The surface that this antibody Fv covered on its target, an endolysin glycoside hydrolase, was made of loops and helices, with lysines and arginines lying among glycines, aromatic rings and a leucine. The heavy chain (VH) reached it through all three of its CDR loops, and the light chain (VL) mainly through CDR-L1 and CDR-L2. No affinity was measured: the structures and binding outcomes described here are all predictions.

Target sequence: MIDIKKYLSALNIDSSWESILKKYLLAYNITKEKDIKMFLAQTSHESLSYKRLEESFKYRPEVLIKVFPKYFKTLEDAKDILSRGDEALANRVYGGRLGNNFDEGYKYRGRGIIQLTGKSNYIYYGKLLNIDLVNNPDWLLERNVAVNVACCYWINRGLLGIDDIRKATKKINGGYNGLEDRIKRYKKIENL

Starting design: VH: QVHLVQSGAEVKEPGSSVTVSCKASGGDFDVMAISWVRQAPGQGLEWMGGIDLLINMVTSAQRFQGRVTFTADESTTTVYMDLSSLRSDDTAVYYCARVLREKLPPSRGIDPDGLDSWGQGTLVTVSS VL: EIVMTQSPATLSLSSGERATLSCRASRSVNRELAWYQQKPGQAPRLLIYDISFLATGFSARFAGSGSGTEFTLTISSLQSEDSAIYYCQQYHDPKGWTFGQGTKVEIK

Modelled complex:
């Protein structure tokens, strides 16, 4: 297994993650240098360098309209939903989707270093790992579970062997959301 | 904007097979999901199944299992529907359509949101 | 399989009137419901998705509502170009997407 300390440092990922990452990268046979670099770049994007393991619903109203233009058309609507709190906002945008009941959007919000979102995904990866994520969604905030689920996701979505950042991004999110930041992070470690 | 162009009309004998092609342009083919829907003359819409290129999964509606196959050729950005053991009640217009998928930021969630781009349709007539 | 039932079969109204089309699912489809407009000789067009979200290229005269098993398409002021067959469709069951049988809207 190659030394990942220099990658973590370059990505501003706290060194306390090193032993957990090595454990699960080895367990899932994510050991080729290109695969490790791609994994770290993408997961660091999703988690703000492993600093945000839980999705934030704290938006300025004008940003909320840009992020969720399907659900919010006016500043008045955006201000109204923000005044009703995080659960109301999350249920508006995720309720009745991703396998959630209408009141479950907040319960199954994004968590972990891969930002697993939606009841169907919590059930699916919970079953694959024999971890009761659907009844204990906050377990994804624990570092070992976060890394375990992220590695499982990586294998399950067929991301091994992909060294093209654009192709990997499409496999993760079906498009190019966040591509500029993902490229920036990958370039920080690409030639180390 | 995704654009879907289908192969031309066909006349087939009972017991034979048909292949309908659907060429995609204007999008990212390697992450598309394409459904097939047929419509018999004067009738409603019937979903047949499709192919999801993001996860490399093929799904067939149960009533067509064993008779329908969906494939794709990335080099030509074309999907194919093959229907075998044709009978007179397979006479229909066959449509390909792209599955609209919403990525919910910042999430990993990708859900279908209906069929937003349709091919022009291919009439398959099964003679008696 | 999830059965989608539309009513009425035909809706014949004057220009400018409000049309209300009903769609019922045999069991809950959450929010995974779409409406399509189909004119003679044309492919269907996506009109409404996720119950209430208007597809690109359609007037705000079209509105979708409902939840779970009961859904409504409303056309607030019928125009001559709205004469078509309208289908609802569930995409909740990934192995069995189904359409309603359609409602034909006619302008008198």

Numbering is sequential along each chain. Binder residues are marked VH or VL, and unmarked residues belong to the target. Each mutant was made from the running best, initially the starting design, and compared with it.

VL R31Y was a predicted loss for binding. In CDR-L1, VL Arg31 had formed a backbone-to-backbone hydrogen bond with Gly96 and rested against Gly96 and Phe102. The mutant could not be placed reliably on the target. Tyrosine keeps the same backbone groups, so its rigid ring may have fitted less well than the flexible arginine.

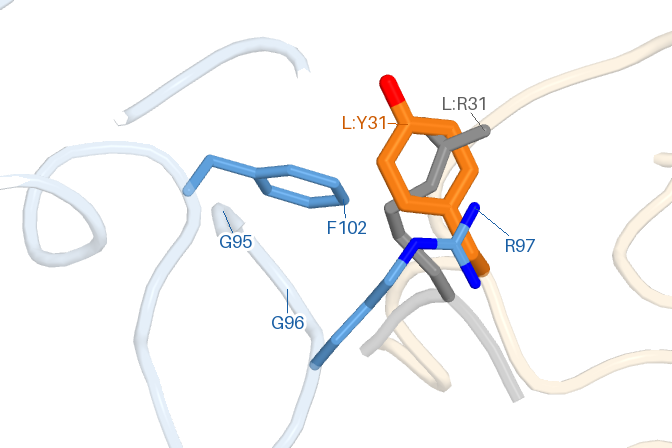
VL R31Y near Gly96, Arg97 and Phe102, with the old side chain in gray, the new one in orange and target residues in blue. Here and below, any dashes link polar atoms that lie close in one sampled model; the discussion ignores those that don't recur across predictions.

The next mutant carried VL H92M, and the predicted verdict was neutral for binding. Neither histidine nor methionine kept a steady hold on the target from this CDR-L3 position. Elsewhere, VH Ile55 came to lie against Arg157, with no evident benefit. The starting design remained the running best.

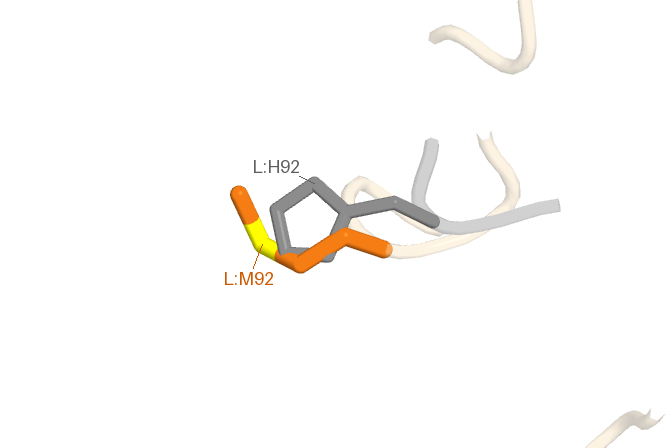
VL H92M, with no target residue near enough to be drawn.

Following VH D113W, predicted binding was reduced. VH Asp113, in CDR-H3, had formed salt bridges with Lys70 and Arg97, and no dependable binding mode emerged with tryptophan. A bulky, neutral ring was probably a poor substitute for a small carboxylate beside these positive side chains.

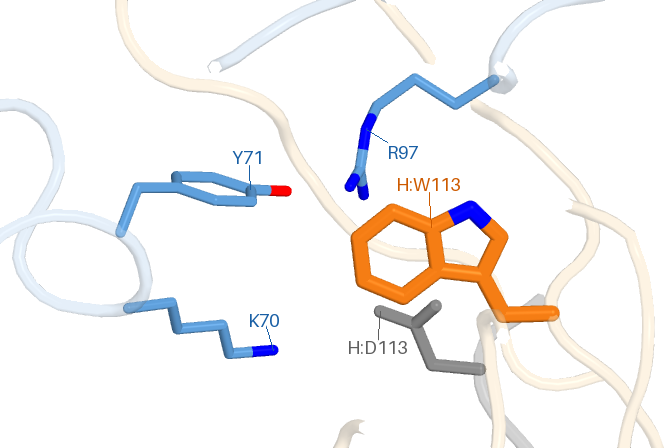
VH D113W near Lys70, Tyr71 and Arg97.

Modeling suggested that, upon VH D28L, the binder lost affinity for the target. VH Asp28 of CDR-H1 had lain against Lys170, whereas the mutant's position on the target was uncertain. Leucine is similar in shape but uncharged, which suggested that the negative charge mattered even without a salt bridge in the starting model.

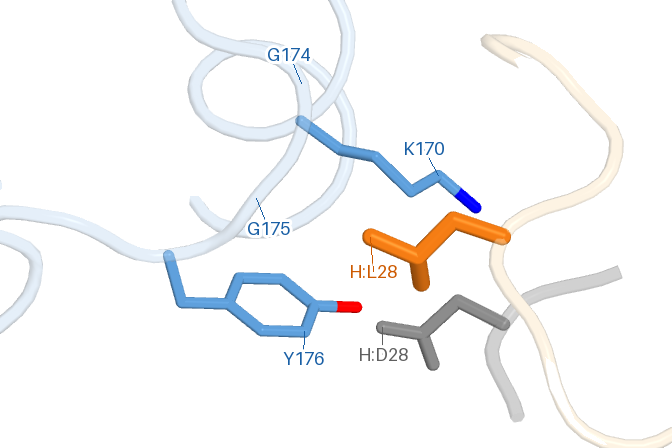
VH D28L near Lys170, Gly174 and Gly175.

As for VL N30F, it was predicted to hurt binding. VL Asn30, in CDR-L1, had sat against Gly96, and the phenylalanine version yielded no trustworthy complex. Glycine lets a partner come right up to its backbone, and so close an approach may have left no room for a ring.

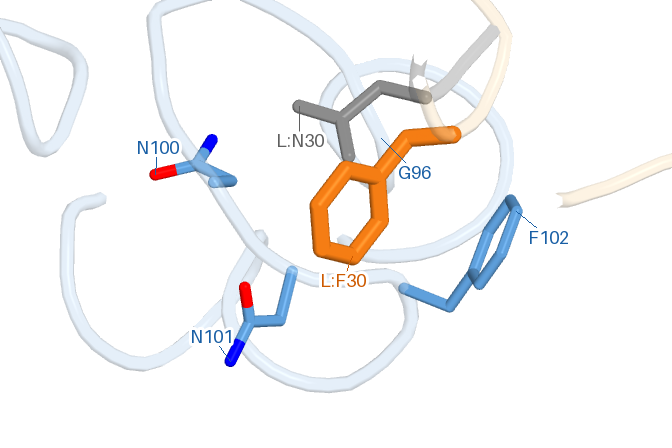
VL N30F near Gly96, Asn100 and Phe102.

VH D30G was a computed loss for binding. It removed the CDR-H1 carboxylate that had formed a salt bridge with Lys170, and the model no longer settled on a clear arrangement. The missing charge was a likely cause, although glycine could also have loosened the loop.

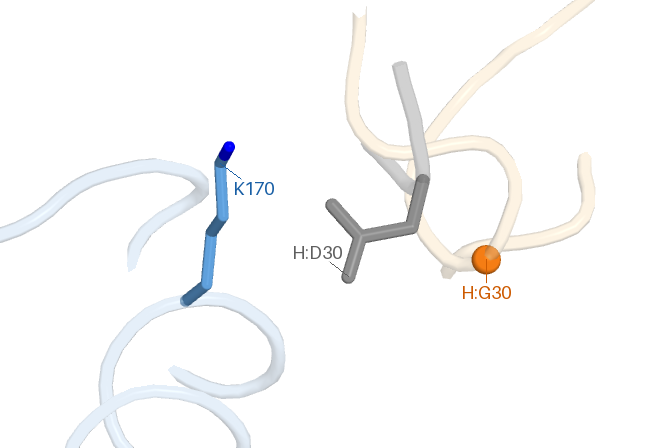
VH D30G near Lys170.

For VH V31P + L104I, the predicted verdict was destabilizing for binding. VH Val31 in CDR-H1 had touched Lys170, and VH Leu104 in CDR-H3 had nestled against Tyr94 and Leu98. The new contacts could not be read with confidence. Proline restricts the backbone and isoleucine branches closer to it than leucine does, so either mutation could have spoiled the fit.

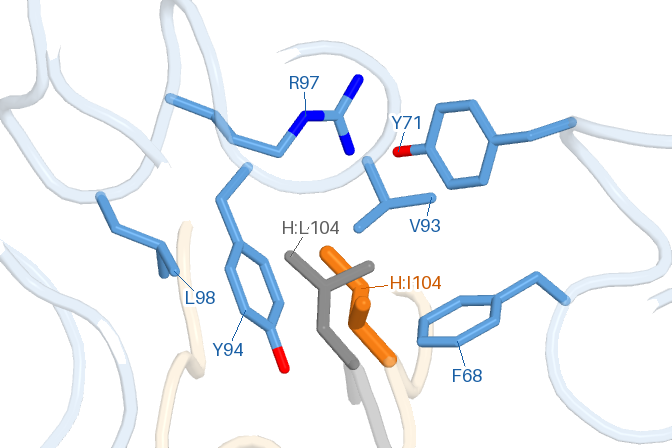
VH L104I near Phe68, Tyr94 and Leu98.

Following VH R108I + VL N30G, predicted binding was greatly enhanced. VH Arg108 in CDR-H3 had only grazed Gln115, Thr117 and Ile172. VH Ile108 instead settled against Ile114, Leu116, Asn121 and Tyr153, and its backbone hydrogen-bonded to Asn121. This largely hydrophobic patch plausibly suited a compact nonpolar side chain better than a long charged one. VL Gly30 merely brushed Gly96 and Phe102, where the asparagine had rested on Gly96.

CDR-H2 also engaged further: the backbones of VH Leu53 and VH Leu54 hydrogen-bonded to Lys171 and Arg157, respectively, and VH Ile55 met Arg157. VL Phe53 lost touch with Tyr71. Neither mutation was tested alone, so the credit belonged to the pair, and both were carried forward in the new running best.

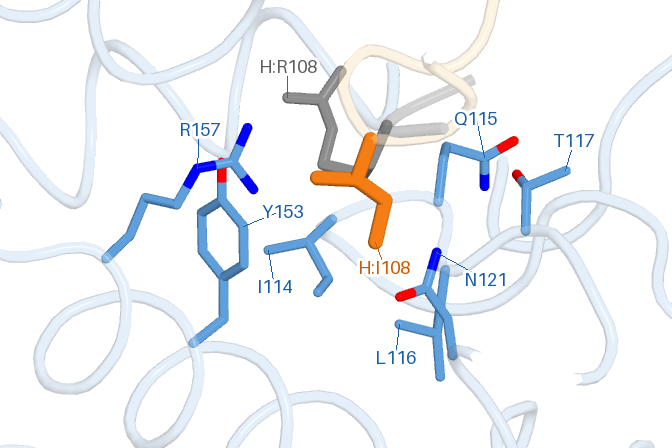
VH R108I near Ile114, Leu116, Asn121 and Tyr153.

Modeling suggested that, upon VH P105I + P106S, the binder lost much of its affinity. In CDR-H3, VH Pro105 had lain against Val67 and Phe68, and VH Pro106 against Glu55, Tyr94 and Thr117. No convincing complex was found for the mutant. Adjacent prolines stiffen a loop, and replacing both may have cost shape as well as contact, though their shares could not be separated.

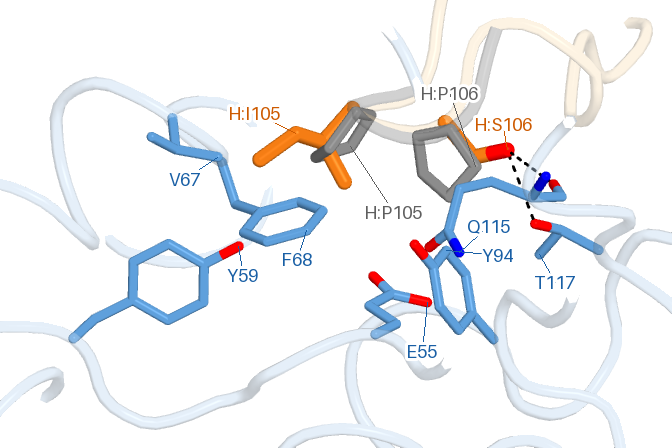
VH P105I + P106S near Glu55, Val67, Phe68, Tyr94 and Thr117.

Turning to VH N56Y + VL D50Y, this pair was predicted to hurt binding badly. VH Asn56 in CDR-H2 had only skimmed Asn156, Arg157, Gly158 and Lys171, while VL Asp50 in CDR-L2 had lain against Lys70 and formed a salt bridge with it. The mutant's placement was unreliable. The lost charge pairing was one plausible cause, and crowding by either tyrosine was another.

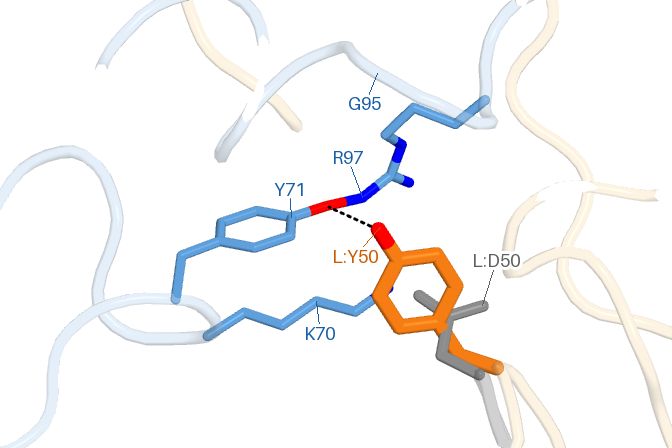
VL D50Y near Lys70, Tyr71 and Arg97.

VH E102K was a large predicted loss for binding. VH Glu102 in CDR-H3 had rested on Lys70 and formed salt bridges with Lys70 and Arg97, but the lysine made no lasting contact. Further along the loop, VH Pro106 came away from Tyr94 and Thr117, and VH Ser107 from Ile172. The charge reversal probably turned attraction into repulsion and unsettled the rest of CDR-H3.

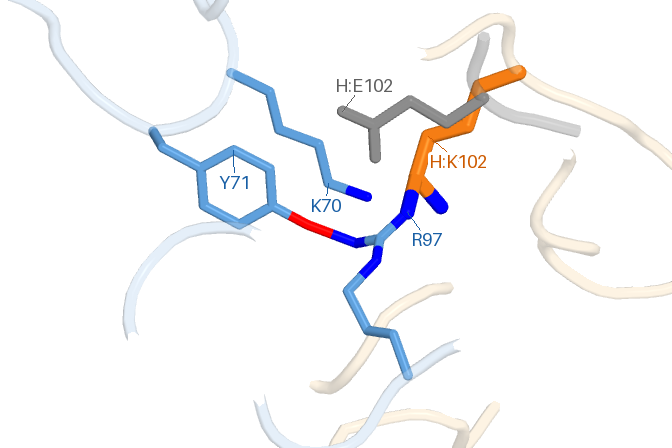
VH E102K near Lys70, Tyr71 and Arg97.

With VH L54I + P106A, the computed verdict was strongly destabilizing for binding. VH Leu54 in CDR-H2 had lain against Lys171 and Gly174, with its backbone bonded to Arg157; the isoleucine simply leaned on Arg157. In CDR-H3, VH Ala106 gave up the proline's contacts with Glu55, Tyr94 and Thr117 and hardly reached Glu46 and Gln115. VH Ser107 lost Ile172, Asn173 and its hydrogen bond to Arg182, although VH Lys103 picked up Gly175. Both loops had lost contacts, so neither mutation could be singled out.

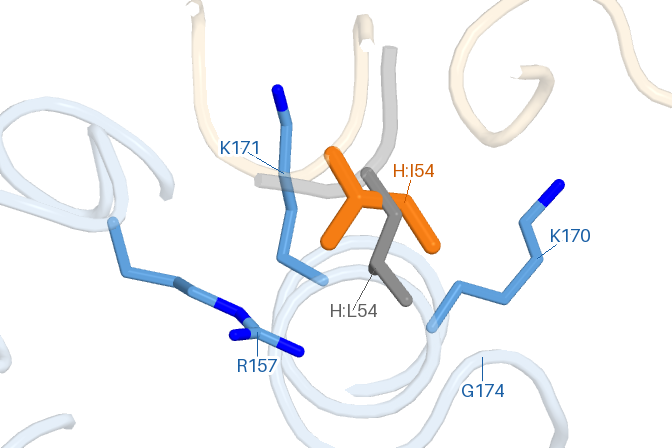
VH L54I near Arg157, Lys171 and Gly174.

Following VH P106N, predicted binding was essentially unaltered. Asparagine hydrogen-bonded to Glu55, Tyr94 and Thr117, the residues that proline had rested against, and also touched Gln115. VH Ile108 gained a contact with Thr117. Proline was therefore not essential here, and the polar bonds may have just repaid the cost of shedding water and losing rigidity. The running best kept its proline.

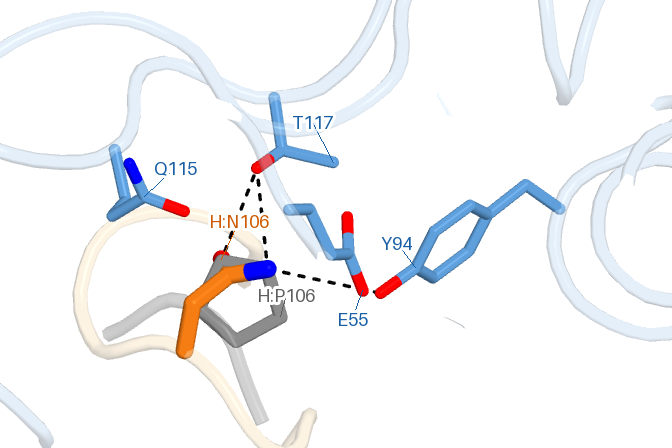
VH P106N near Glu55, Tyr94, Gln115 and Thr117.

Modeling suggested that, upon VH L104D + VL F53W, affinity for the target fell sharply. VH Leu104 in CDR-H3 had sat against Tyr94 and Leu98, and VL Phe53 in CDR-L2 against Lys70. The mutant had no well-defined position on the target. A carboxylate is costly to bury among nonpolar groups, but the larger tryptophan might also have interfered. As with the isoleucine tried at VH 104, a second mutation left the cause open.

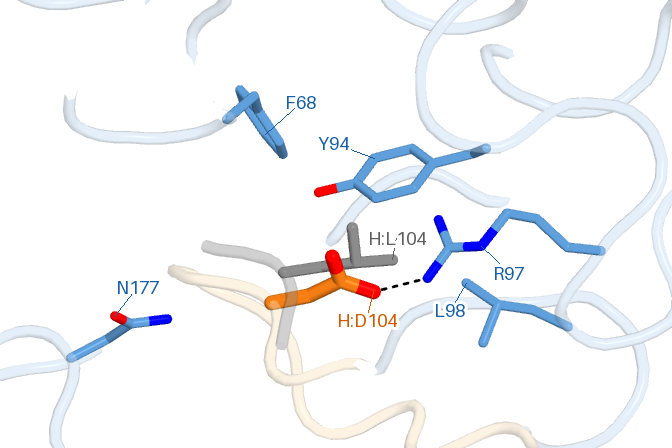
VH L104D near Phe68, Tyr94 and Leu98.

As for VH I55L, it was predicted to help binding. Both isoleucine and leucine lay against Arg157 from CDR-H2. Elsewhere, VH Ile108 gained Thr117 and VH Pro106 lost Glu55. These contacts did not clearly explain the improvement, though moving the branch away from the backbone may have eased the fit. This mutant became the running best.

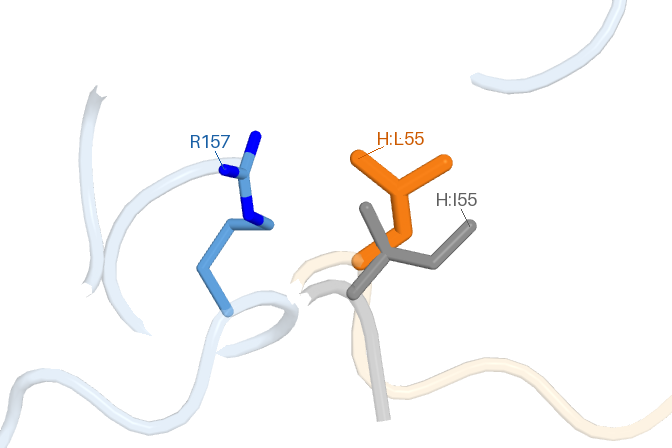
VH I55L near Arg157.

VH L54P was a large computed loss for binding. The leucine's backbone hydrogen bond to Arg157 and its close fit against Lys171 and Gly174 gave way to glancing contacts with Asn156, Arg157, Gly158 and Lys171. The salt bridge from VH Asp30 to Lys170 disappeared, as did the hydrogen bonds from VH Leu53 to Lys171 and VH Lys103 to Gly174, while VH Pro106 regained Glu55. Proline probably reshaped CDR-H2 and disturbed its neighbors. Isoleucine had lost the same local contacts in its double mutant, suggesting a need for leucine's particular shape.

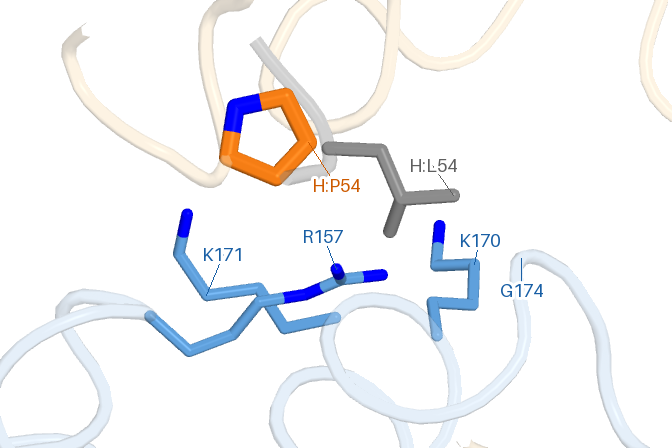
VH L54P near Arg157, Lys170, Lys171 and Gly174.

VL H92M was tried again on the current running best, and the predicted verdict was stabilizing for binding. Unlike in the starting design, this CDR-L3 position now reached the target, with histidine and methionine each lying against Gly99. That may be why a previously neutral mutation mattered, although the contacts did not show why methionine was preferred. The mutation was kept.

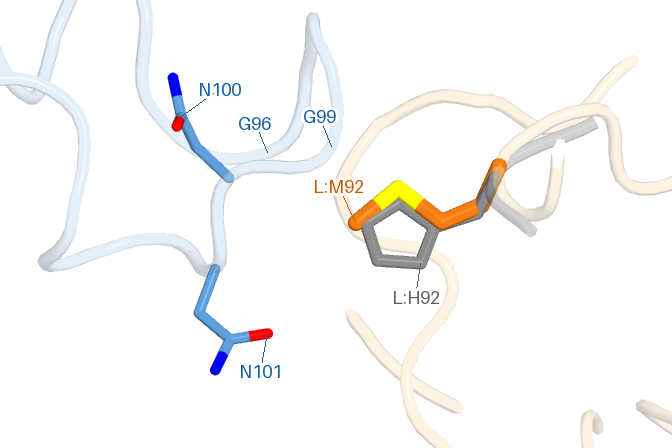
VL H92M near Gly96, Gly99 and Asn100.

That mutant was the overall best. It carried VH I55L + R108I and VL N30G + H92M, had a confidently modeled interface, and was predicted to bind far better than the starting design.

Final design: VH: QVHLVQSGAEVKEPGSSVTVSCKASGGDFDVMAISWVRQAPGQGLEWMGGIDLLLNMVTSAQRFQGRVTFTADESTTTVYMDLSSLRSDDTAVYYCARVLREKLPPSIGIDPDGLDSWGQGTLVTVSS VL: EIVMTQSPATLSLSSGERATLSCRASRSVGRELAWYQQKPGQAPRLLIYDISFLATGFSARFAGSGSGTEFTLTISSLQSEDSAIYYCQQYMDPKGWTFGQGTKVEIK

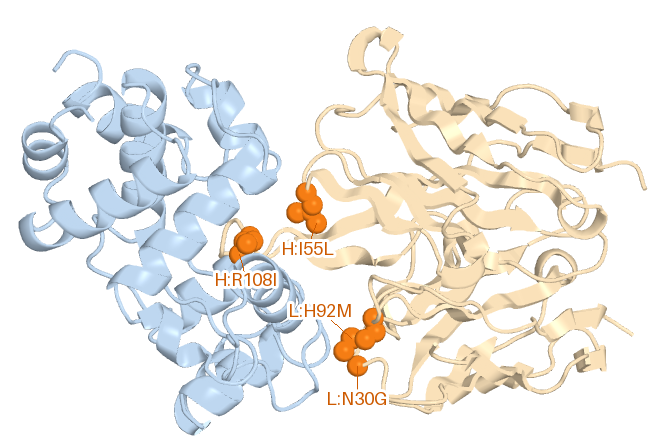
The final complex, with the target in pale blue, the binder in pale orange and the side chains that differ from the start as orange spheres.

Overall, the predictions favored acidic side chains facing the target's basic ones: VH Glu102, VH Asp113 and VL Asp50 at Lys70 and Arg97, and VH Asp28 and VH Asp30 at Lys170. Every mutant that removed one of these charges fared worse. Between those sites, they favored compact nonpolar residues in CDR-H3, with VH Leu104 against Tyr94 and Leu98, VH Pro105 against Val67 and Phe68, and VH Ile108 against Leu116 and Tyr153, although these were only ever changed in pairs of mutations. VH 106 accepted proline or a hydrogen-bonding asparagine, and VH Ser107 supplied hydrogen bonds to Glu46 and Arg182.

Around this core, the models preferred leucine at VH 54 and VH 55, and arginine at VL 31, whose backbone bonded to Gly96. They also preferred a small residue at VL 30, and methionine at VL 92 once that position reached Gly99. They disfavored a positive charge at VH 102, proline at VH 54, and aromatic rings at VL 30, VL 31 or in place of the interface aspartates.